The target was tRNA(Phe) 7-((3-amino-3-carboxypropyl)-4-demethylwyosine(37)-N(4))-methyltransferase from Ignicoccus.

Target sequence: MKEDIEIGYMDRDIIDLIEKFFRLPYAFTKSSCSGRIVAIDAQYPWSREGRIIFKVHRPMEISELEQVLNRPITERLWINVMGPIIHAVAKDFDAAMKIIKMAREAGFKHSGILSVNEEGWVVELTTGVRANVLAKVGNEVVLDVSKLDQVLKVLNEVLLEGKKKLQLLERKIESEIQEVKGSSELASSSA

Starting minibinder sequence: MSEAERRLEELLEILQRKAEEAAEEEGDPFEARRYLQFKEEAEQEAKWNGPEDAVEMIEKFLQ

In silico complex, binder last:
Amino acid sequence: MKEDIEIGYMDRDIIDLIEKFFRLPYAFTKSSCSGRIVAIDAQYPWSREGRIIFKVHRPMEISELEQVLNRPITERLWINVMGPIIHAVAKDFDAAMKIIKMAREAGFKHSGILSVNEEGWVVELTTGVRANVLAKVGNEVVLDVSKLDQVLKVLNEVLLEGKKKLQLLERKIESEIQEVKGSSELASSSA
Amino acid sequence: MSEAERRLEELLEILQRKAEEAAEEEGDPFEARRYLQFKEEAEQEAKWNGPEDAVEMIEKFLQ
Repeated sequence: MKEDIEIGYMDRDIIDLIEKFFRLPYAFTKSSCSGRIVAIDAQYPWSREGRIIFKVHRPMEISELEQVLNRPITERLWINVMGPIIHAVAKDFDAAMKIIKMAREAGFKHSGILSVNEEGWVVELTTGVRANVLAKVGNEVVLDVSKLDQVLKVLNEVLLEGKKKLQLLERKIESEIQEVKGSSELASSSA
Repeated sequence: MSEAERRLEELLEILQRKAEEAAEEEGDPFEARRYLQFKEEAEQEAKWNGPEDAVEMIEKFLQ
């Protein structure tokens, strides 16, 4: 029953960012996400052992919300919206701090160094964009079904605010790529 | 079998060779990891969205 409603829609919104990140000679990305809406059967909205019923990296449709509400569950149904999360590996500390600075200027204000290992300096770039809505307790729908359109509209707006921050970060990375290109051309002619 | 699939195979081999060259004794091991990780991202792109999109992704990267 876990992941029965996993949608085949890929996270297309992260691809352009990934391509640009890899153009930086001092960084690359690993598991990253542009943001998502998840329906989870769990005691708490942060429970890692919860059962994912629905997941998309795009705005949720009203028919999908109705389908999720009709699914039998065992604990509580949470509708979680999460903003973008980017895991990058930087070559050294200066590169890590530069990446974090670009991200913070784009609204990724919860960004920092997670670890340092053989791959390099692992940084996590995150925003404060999130929402958690309690929809069911057991099989009883506790969300006001007469206001599903309003609830969904706001949840989708939360998701899209995260996508806007991702787009801003993408533009800052593109600017950094151009600056690195200029410096590299001068350096290689003197090497 | 398709033209895009053959081109993708060629591009993935190029990425692998670049990673191996970067890993040589006087090379840059971080650069080697970058090429291998990018190869993984392109393989995922091909799996989910098709070989044509992955080919475009790699060709743009190698320019």

Nothing here was measured in a laboratory: all structures and effects on binding were computed predictions.

## Variant 1

We begin in the binder's second helix, where R34L, Q37Y and F38Y together were predicted to destabilize the complex severely. In the starting design, our first baseline, all three original residues lay against target Phe22. Binder Arg34 also hydrogen-bonded to the target backbone at Phe22, Leu24 and Ala27, which a leucine side chain cannot do. That loss was a plausible cause, but the variant could not be placed reliably, and the tyrosines may have contributed.

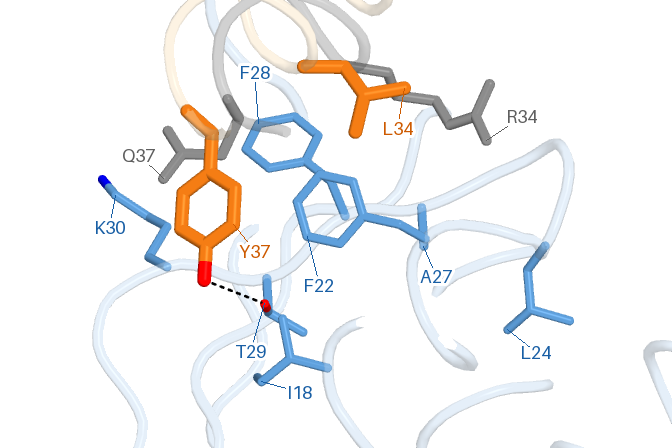
R34L and Q37Y near target Phe22, Leu24, Ala27 and Phe28, with old side chains in gray, new ones in orange and target residues in blue. The close-ups each come from a single predicted structure, whose polar contacts are dashed; the text goes by what most predictions agree on, which may be fewer bonds.

## Variant 2

Further along that helix, W48Y left the predicted stability essentially unchanged. Tyrosine rested on target Met10 as tryptophan had, suggesting that either aromatic ring could serve. Binder Glu45 picked up a contact with target Ile15, but the baseline stayed as it was.

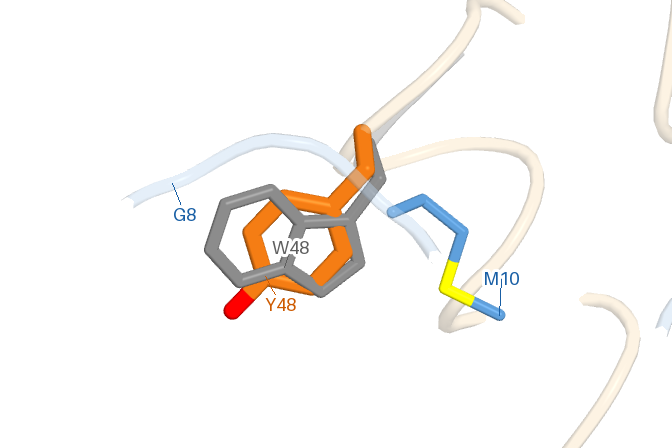
W48Y beside target Gly8 and Met10.

## Variant 3

For R34V with F38W, the prediction was a strongly destabilized complex. Valine could not replace the arginine's hydrogen bonds to the target backbone, and tryptophan added bulk where phenylalanine had met target Phe22. Either might have hurt; no dependable binding geometry emerged to tell us more.

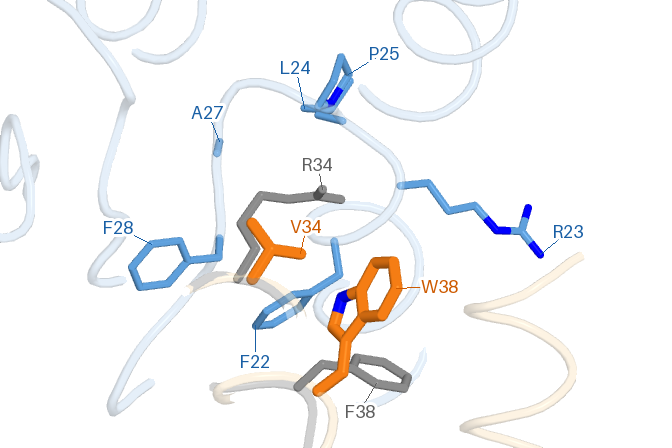
R34V and F38W laid onto the earlier design's pose, near target Phe22, Leu24, Ala27 and Phe28.

## Variant 4

In the third helix, D53W and F61E made no appreciable difference to predicted stability. Binder position 53 traded its salt bridge with target Arg12 for packing against it. Binder Glu61 still touched target Phe22, though near the like charge of target Glu19. The second helix also exchanged some contacts, so gains and losses may have cancelled. Neither mutation was kept.

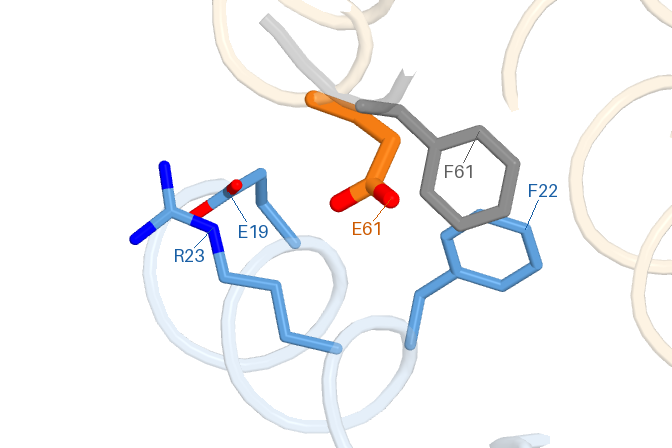
F61E beside target Glu19, Phe22 and Arg23.

## Variant 5

M57H and F61A, also in the third helix, were predicted to stabilize the complex, and both entered the baseline. Binder position 57 moved its contact from target Glu19 to Ile15, while the small alanine still reached target Phe22.

Notice what happened nearby. Binder Arg34, Tyr35 and Phe38 gained packing against target Ala27, Phe22 and Ile18, respectively. Binder Gln37 and Glu41 left target Phe22, and binder Asp28 lost its salt bridge to target Lys91. Removing a large ring perhaps let the second helix settle differently, but the two mutations were not tested apart.

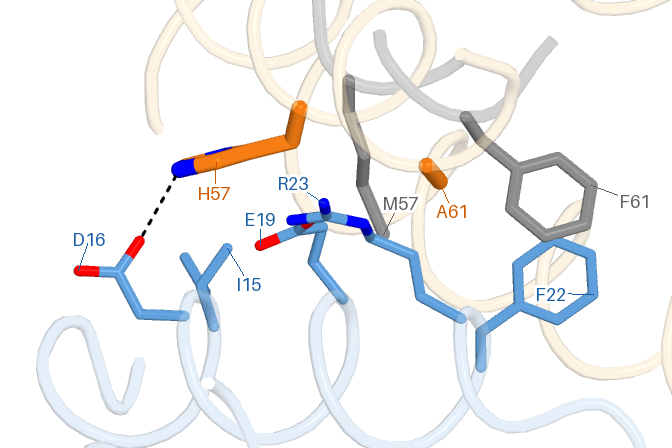
M57H and F61A near target Ile15, Asp16, Glu19 and Phe22.

## Variant 6

Next came R34L, K60D and A61P, which were predicted to destabilize the complex. The binder adopted a different pose: its positions 34 and 61 left target Phe22 for target Arg48, and position 60, previously against target Glu19, had no lasting partner. Lost hydrogen bonds, charge repulsion and a proline in the third helix were all possible causes.

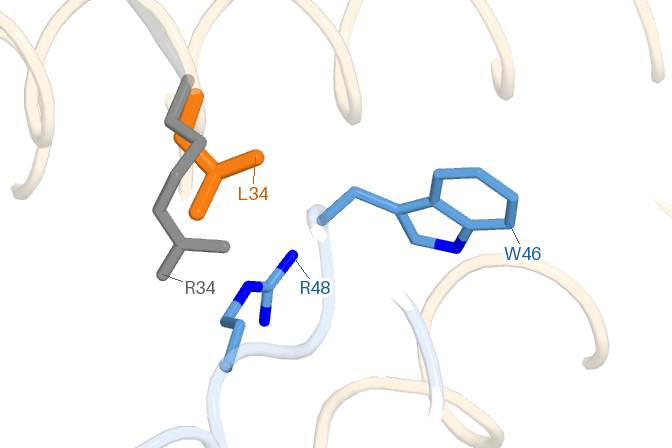
R34L near target Trp46 and Arg48, with the old binder laid onto the new pose.

## Variant 7

Combining F30Y, W48V and N49Q destabilized the modelled complex greatly. At one end of the second helix, binder Phe30 had nestled among target Tyr26, Ala27, Phe28, Val89, Ala90 and Lys91. At the other, binder Trp48 and Asn49 had touched target Met10. An added hydroxyl may have fitted the first site poorly, and valine may have covered too little of the second, but there was no trustworthy pose to check.

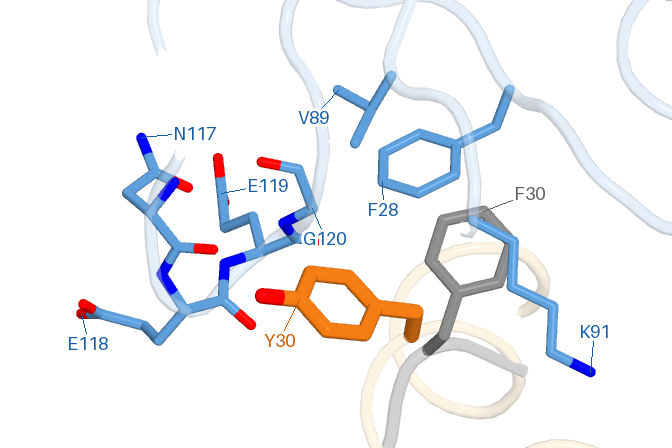
F30Y laid onto the earlier design's pose, near target Phe28, Val89, Lys91 and Glu119.

## Variant 8

A single mutation in the second helix, E45D, was predicted to stabilize the complex and was carried forward. Aspartate kept the negative charge on a side chain one carbon shorter. Both residues lay against target Ile15, so the contacts did not explain the gain.

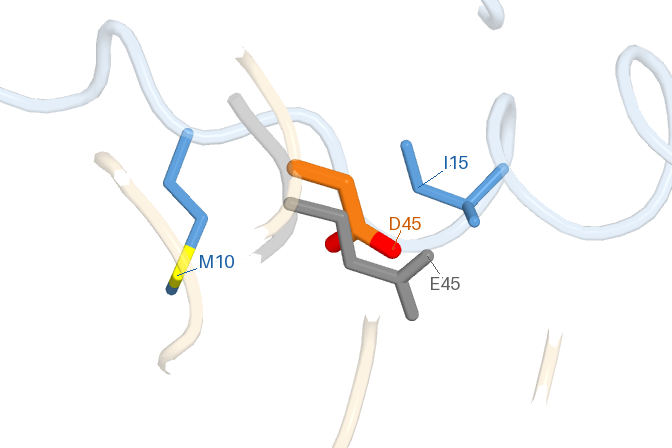
E45D beside target Met10 and Ile15.

## Variant 9

With R34G and E41K, the predicted destabilization was large. Binder Lys41 met target Ile18 just as glutamate had. Binder Gly34, however, only grazed target Phe22 and Phe28, giving up the arginine's hydrogen bonds and its packing against target Pro25 and Ala27. Glycine also tends to loosen helices, making R34G the likelier cause, although the charge reversal could have mattered.

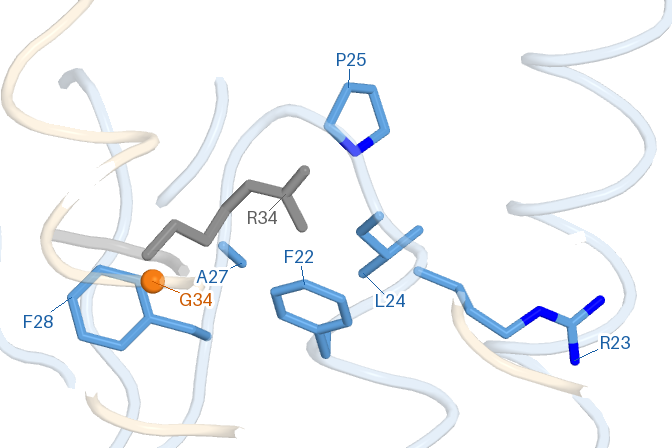
R34G near target Phe22, Leu24, Pro25, Ala27 and Phe28.

## Variant 10

E31M, F38P and D45E, all in the second helix, were predicted to destabilize the complex sharply. Binder Phe38 had spanned target Ile18, Glu19 and Phe22; proline kept only the last. The pose shifted, binder position 31 lost its faint touch on target Pro25, and position 45 moved from target Ile15 to Met10. Proline probably distorted the helix, and D45E also undid an earlier gain.

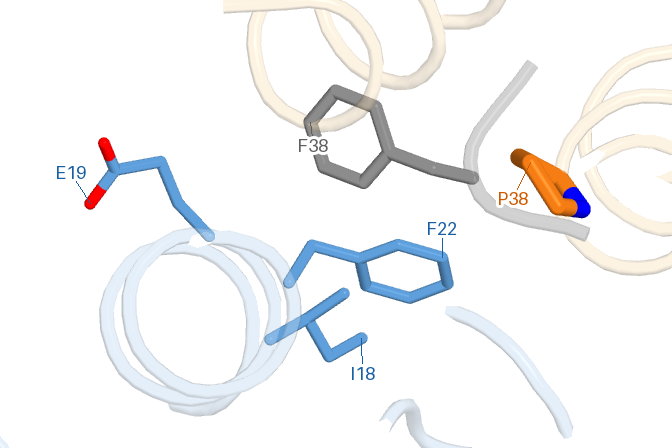
F38P beside target Ile18, Glu19 and Phe22.

## Variant 11

The set D45L, W48E and D53S heavily destabilized the computed complex. The original residues had touched target Ile15, touched target Tyr9 and formed a salt bridge with target Arg12, respectively. In the shifted pose, none of their replacements held a consistent contact, and binder His57 lost a hydrogen bond to target Asp16. This end of the interface seemed to have come loose.

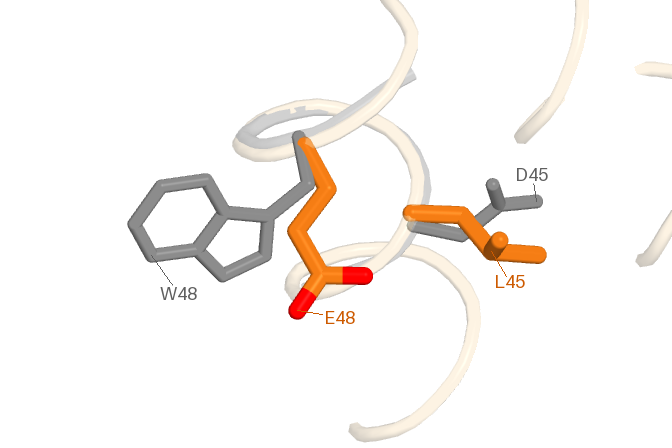
W48E and D45L, with the old binder laid onto the new pose.

## Variant 12

On its own, A61Q was predicted to destabilize the complex by a wide margin. Alanine had sat against target Phe22, whereas glutamine made a backbone hydrogen bond with target Arg48 in a different pose. The baseline's arrangement apparently accommodated a longer, polar side chain poorly.

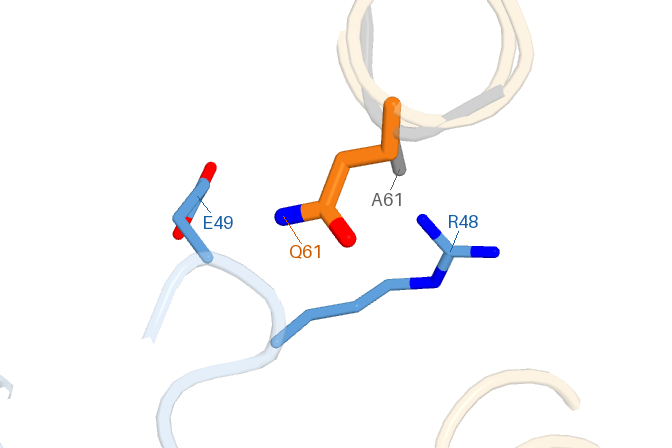
A61Q near target Arg48 and Glu49, with the old binder laid onto the new pose.

## Variant 13

Back in the second helix, E41D and N49F stabilized the predicted complex, giving a new baseline. Binder Asp41 preserved the contact with target Ile18. Binder Phe49 gave up asparagine's hydrogen bond to target Arg12, but kept packing against Met10 and Arg12 and also reached target Ile15. The ring plausibly suited this largely nonpolar patch, though its effect was not isolated.

Elsewhere, binder Gln44 met target Met10, and binder Arg33 exchanged a hydrogen bond to the backbone of target Glu118 for a salt bridge with Glu119.

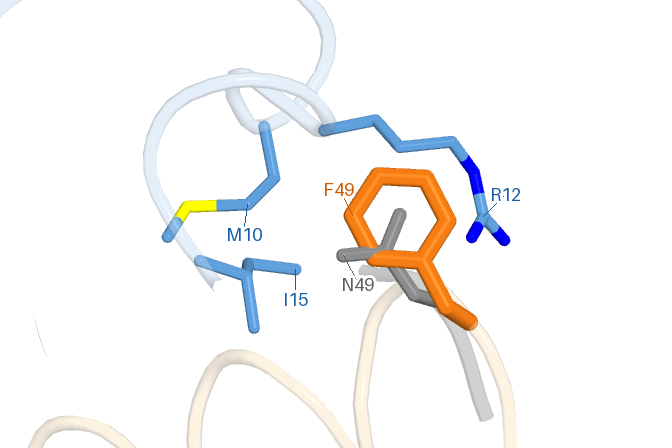
N49F beside target Met10, Arg12 and Ile15.

## Variant 14

For A61W, the calculation gave a greatly destabilized complex. Tryptophan retained the contact with target Phe22 and even hydrogen-bonded to its backbone. Yet among the changes around it, binder Tyr35 lost target Phe22 and binder Phe38 lost target Ile18. Those contacts had appeared with M57H and F61A, so restoring bulk may have reversed that rearrangement, at a cost the new contacts did not repay.

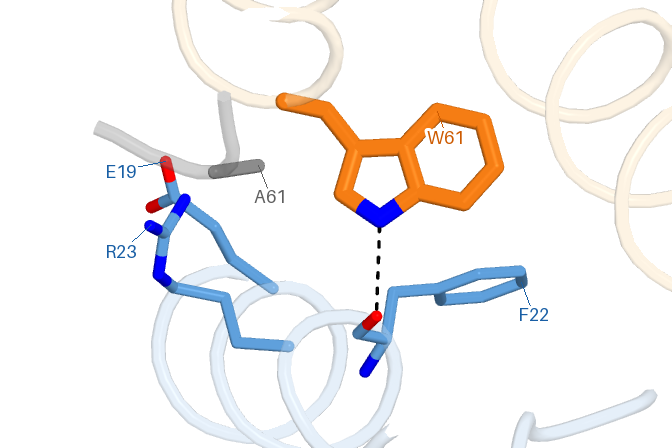
A61W beside target Glu19, Phe22 and Arg23.

## Variant 15

Together, A42M, K47Y and K60R were predicted to stabilize the complex, and all were retained. In the third helix, binder Lys60 had simply rested against target Glu19. Arginine, with its broad charged group, formed salt bridges with both target Asp16 and Glu19, and binder His57 gained contacts with the same pair. Binder Asp53 meanwhile lost its salt bridge to target Arg12.

In the second helix, binder Met42 only brushed target Ile15 and Ile18, and position 47 still had no regular partner. The contacts therefore pointed toward K60R, without establishing its share.

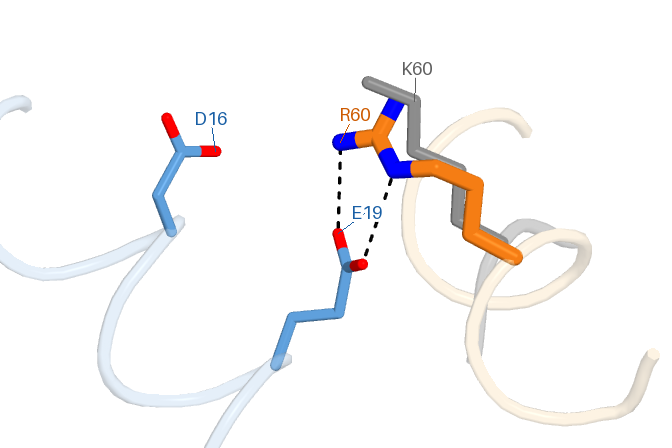
K60R beside target Asp16 and Glu19.

## The resulting design

Variant 15 was the best overall, with a complex predicted to be far more stable than the starting one. It carried E41D, A42M, E45D, K47Y, N49F, M57H, K60R and F61A.

Final sequence: MSEAERRLEELLEILQRKAEEAAEEEGDPFEARRYLQFKEDMEQDAYWFGPEDAVEHIERALQ

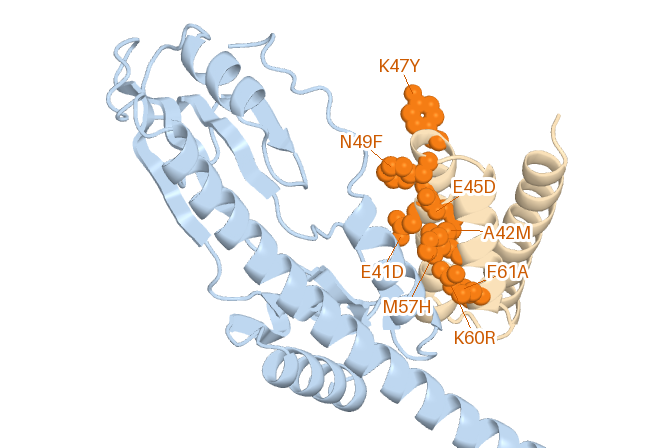
The whole final complex, with the target in pale blue, the binder in pale orange and side chains that differ from the start as orange spheres.

So what did this target want? The predictions favored a second helix anchored around target Phe22 and Phe28, with binder Arg34 hydrogen-bonding to the target backbone, binder Phe30 tucked between target Phe28 and Val89, and binder Phe38 covering target Ile18 and Phe22. Every variant that replaced one of these three fared worse, although each also carried other mutations.

Toward target Met10, Ile15 and Ile18, they favored aromatic rings at binder positions 48 and 49 and short aspartates at 41 and 45, with only Asp45 shown to help on its own. Opposite target Asp16 and Glu19, they favored binder His57 and Arg60, offering hydrogen bonding and positive charge.

Finally, they favored keeping binder position 61 small. Larger residues were tolerated in the starting background, but once His57 and Ala61 were in place, glutamine or tryptophan at 61 was very costly. The other things to avoid, on the evidence of combined mutations, were proline or glycine in the contacting helices and stripping the contacts from binder positions 45, 48 and 53 together.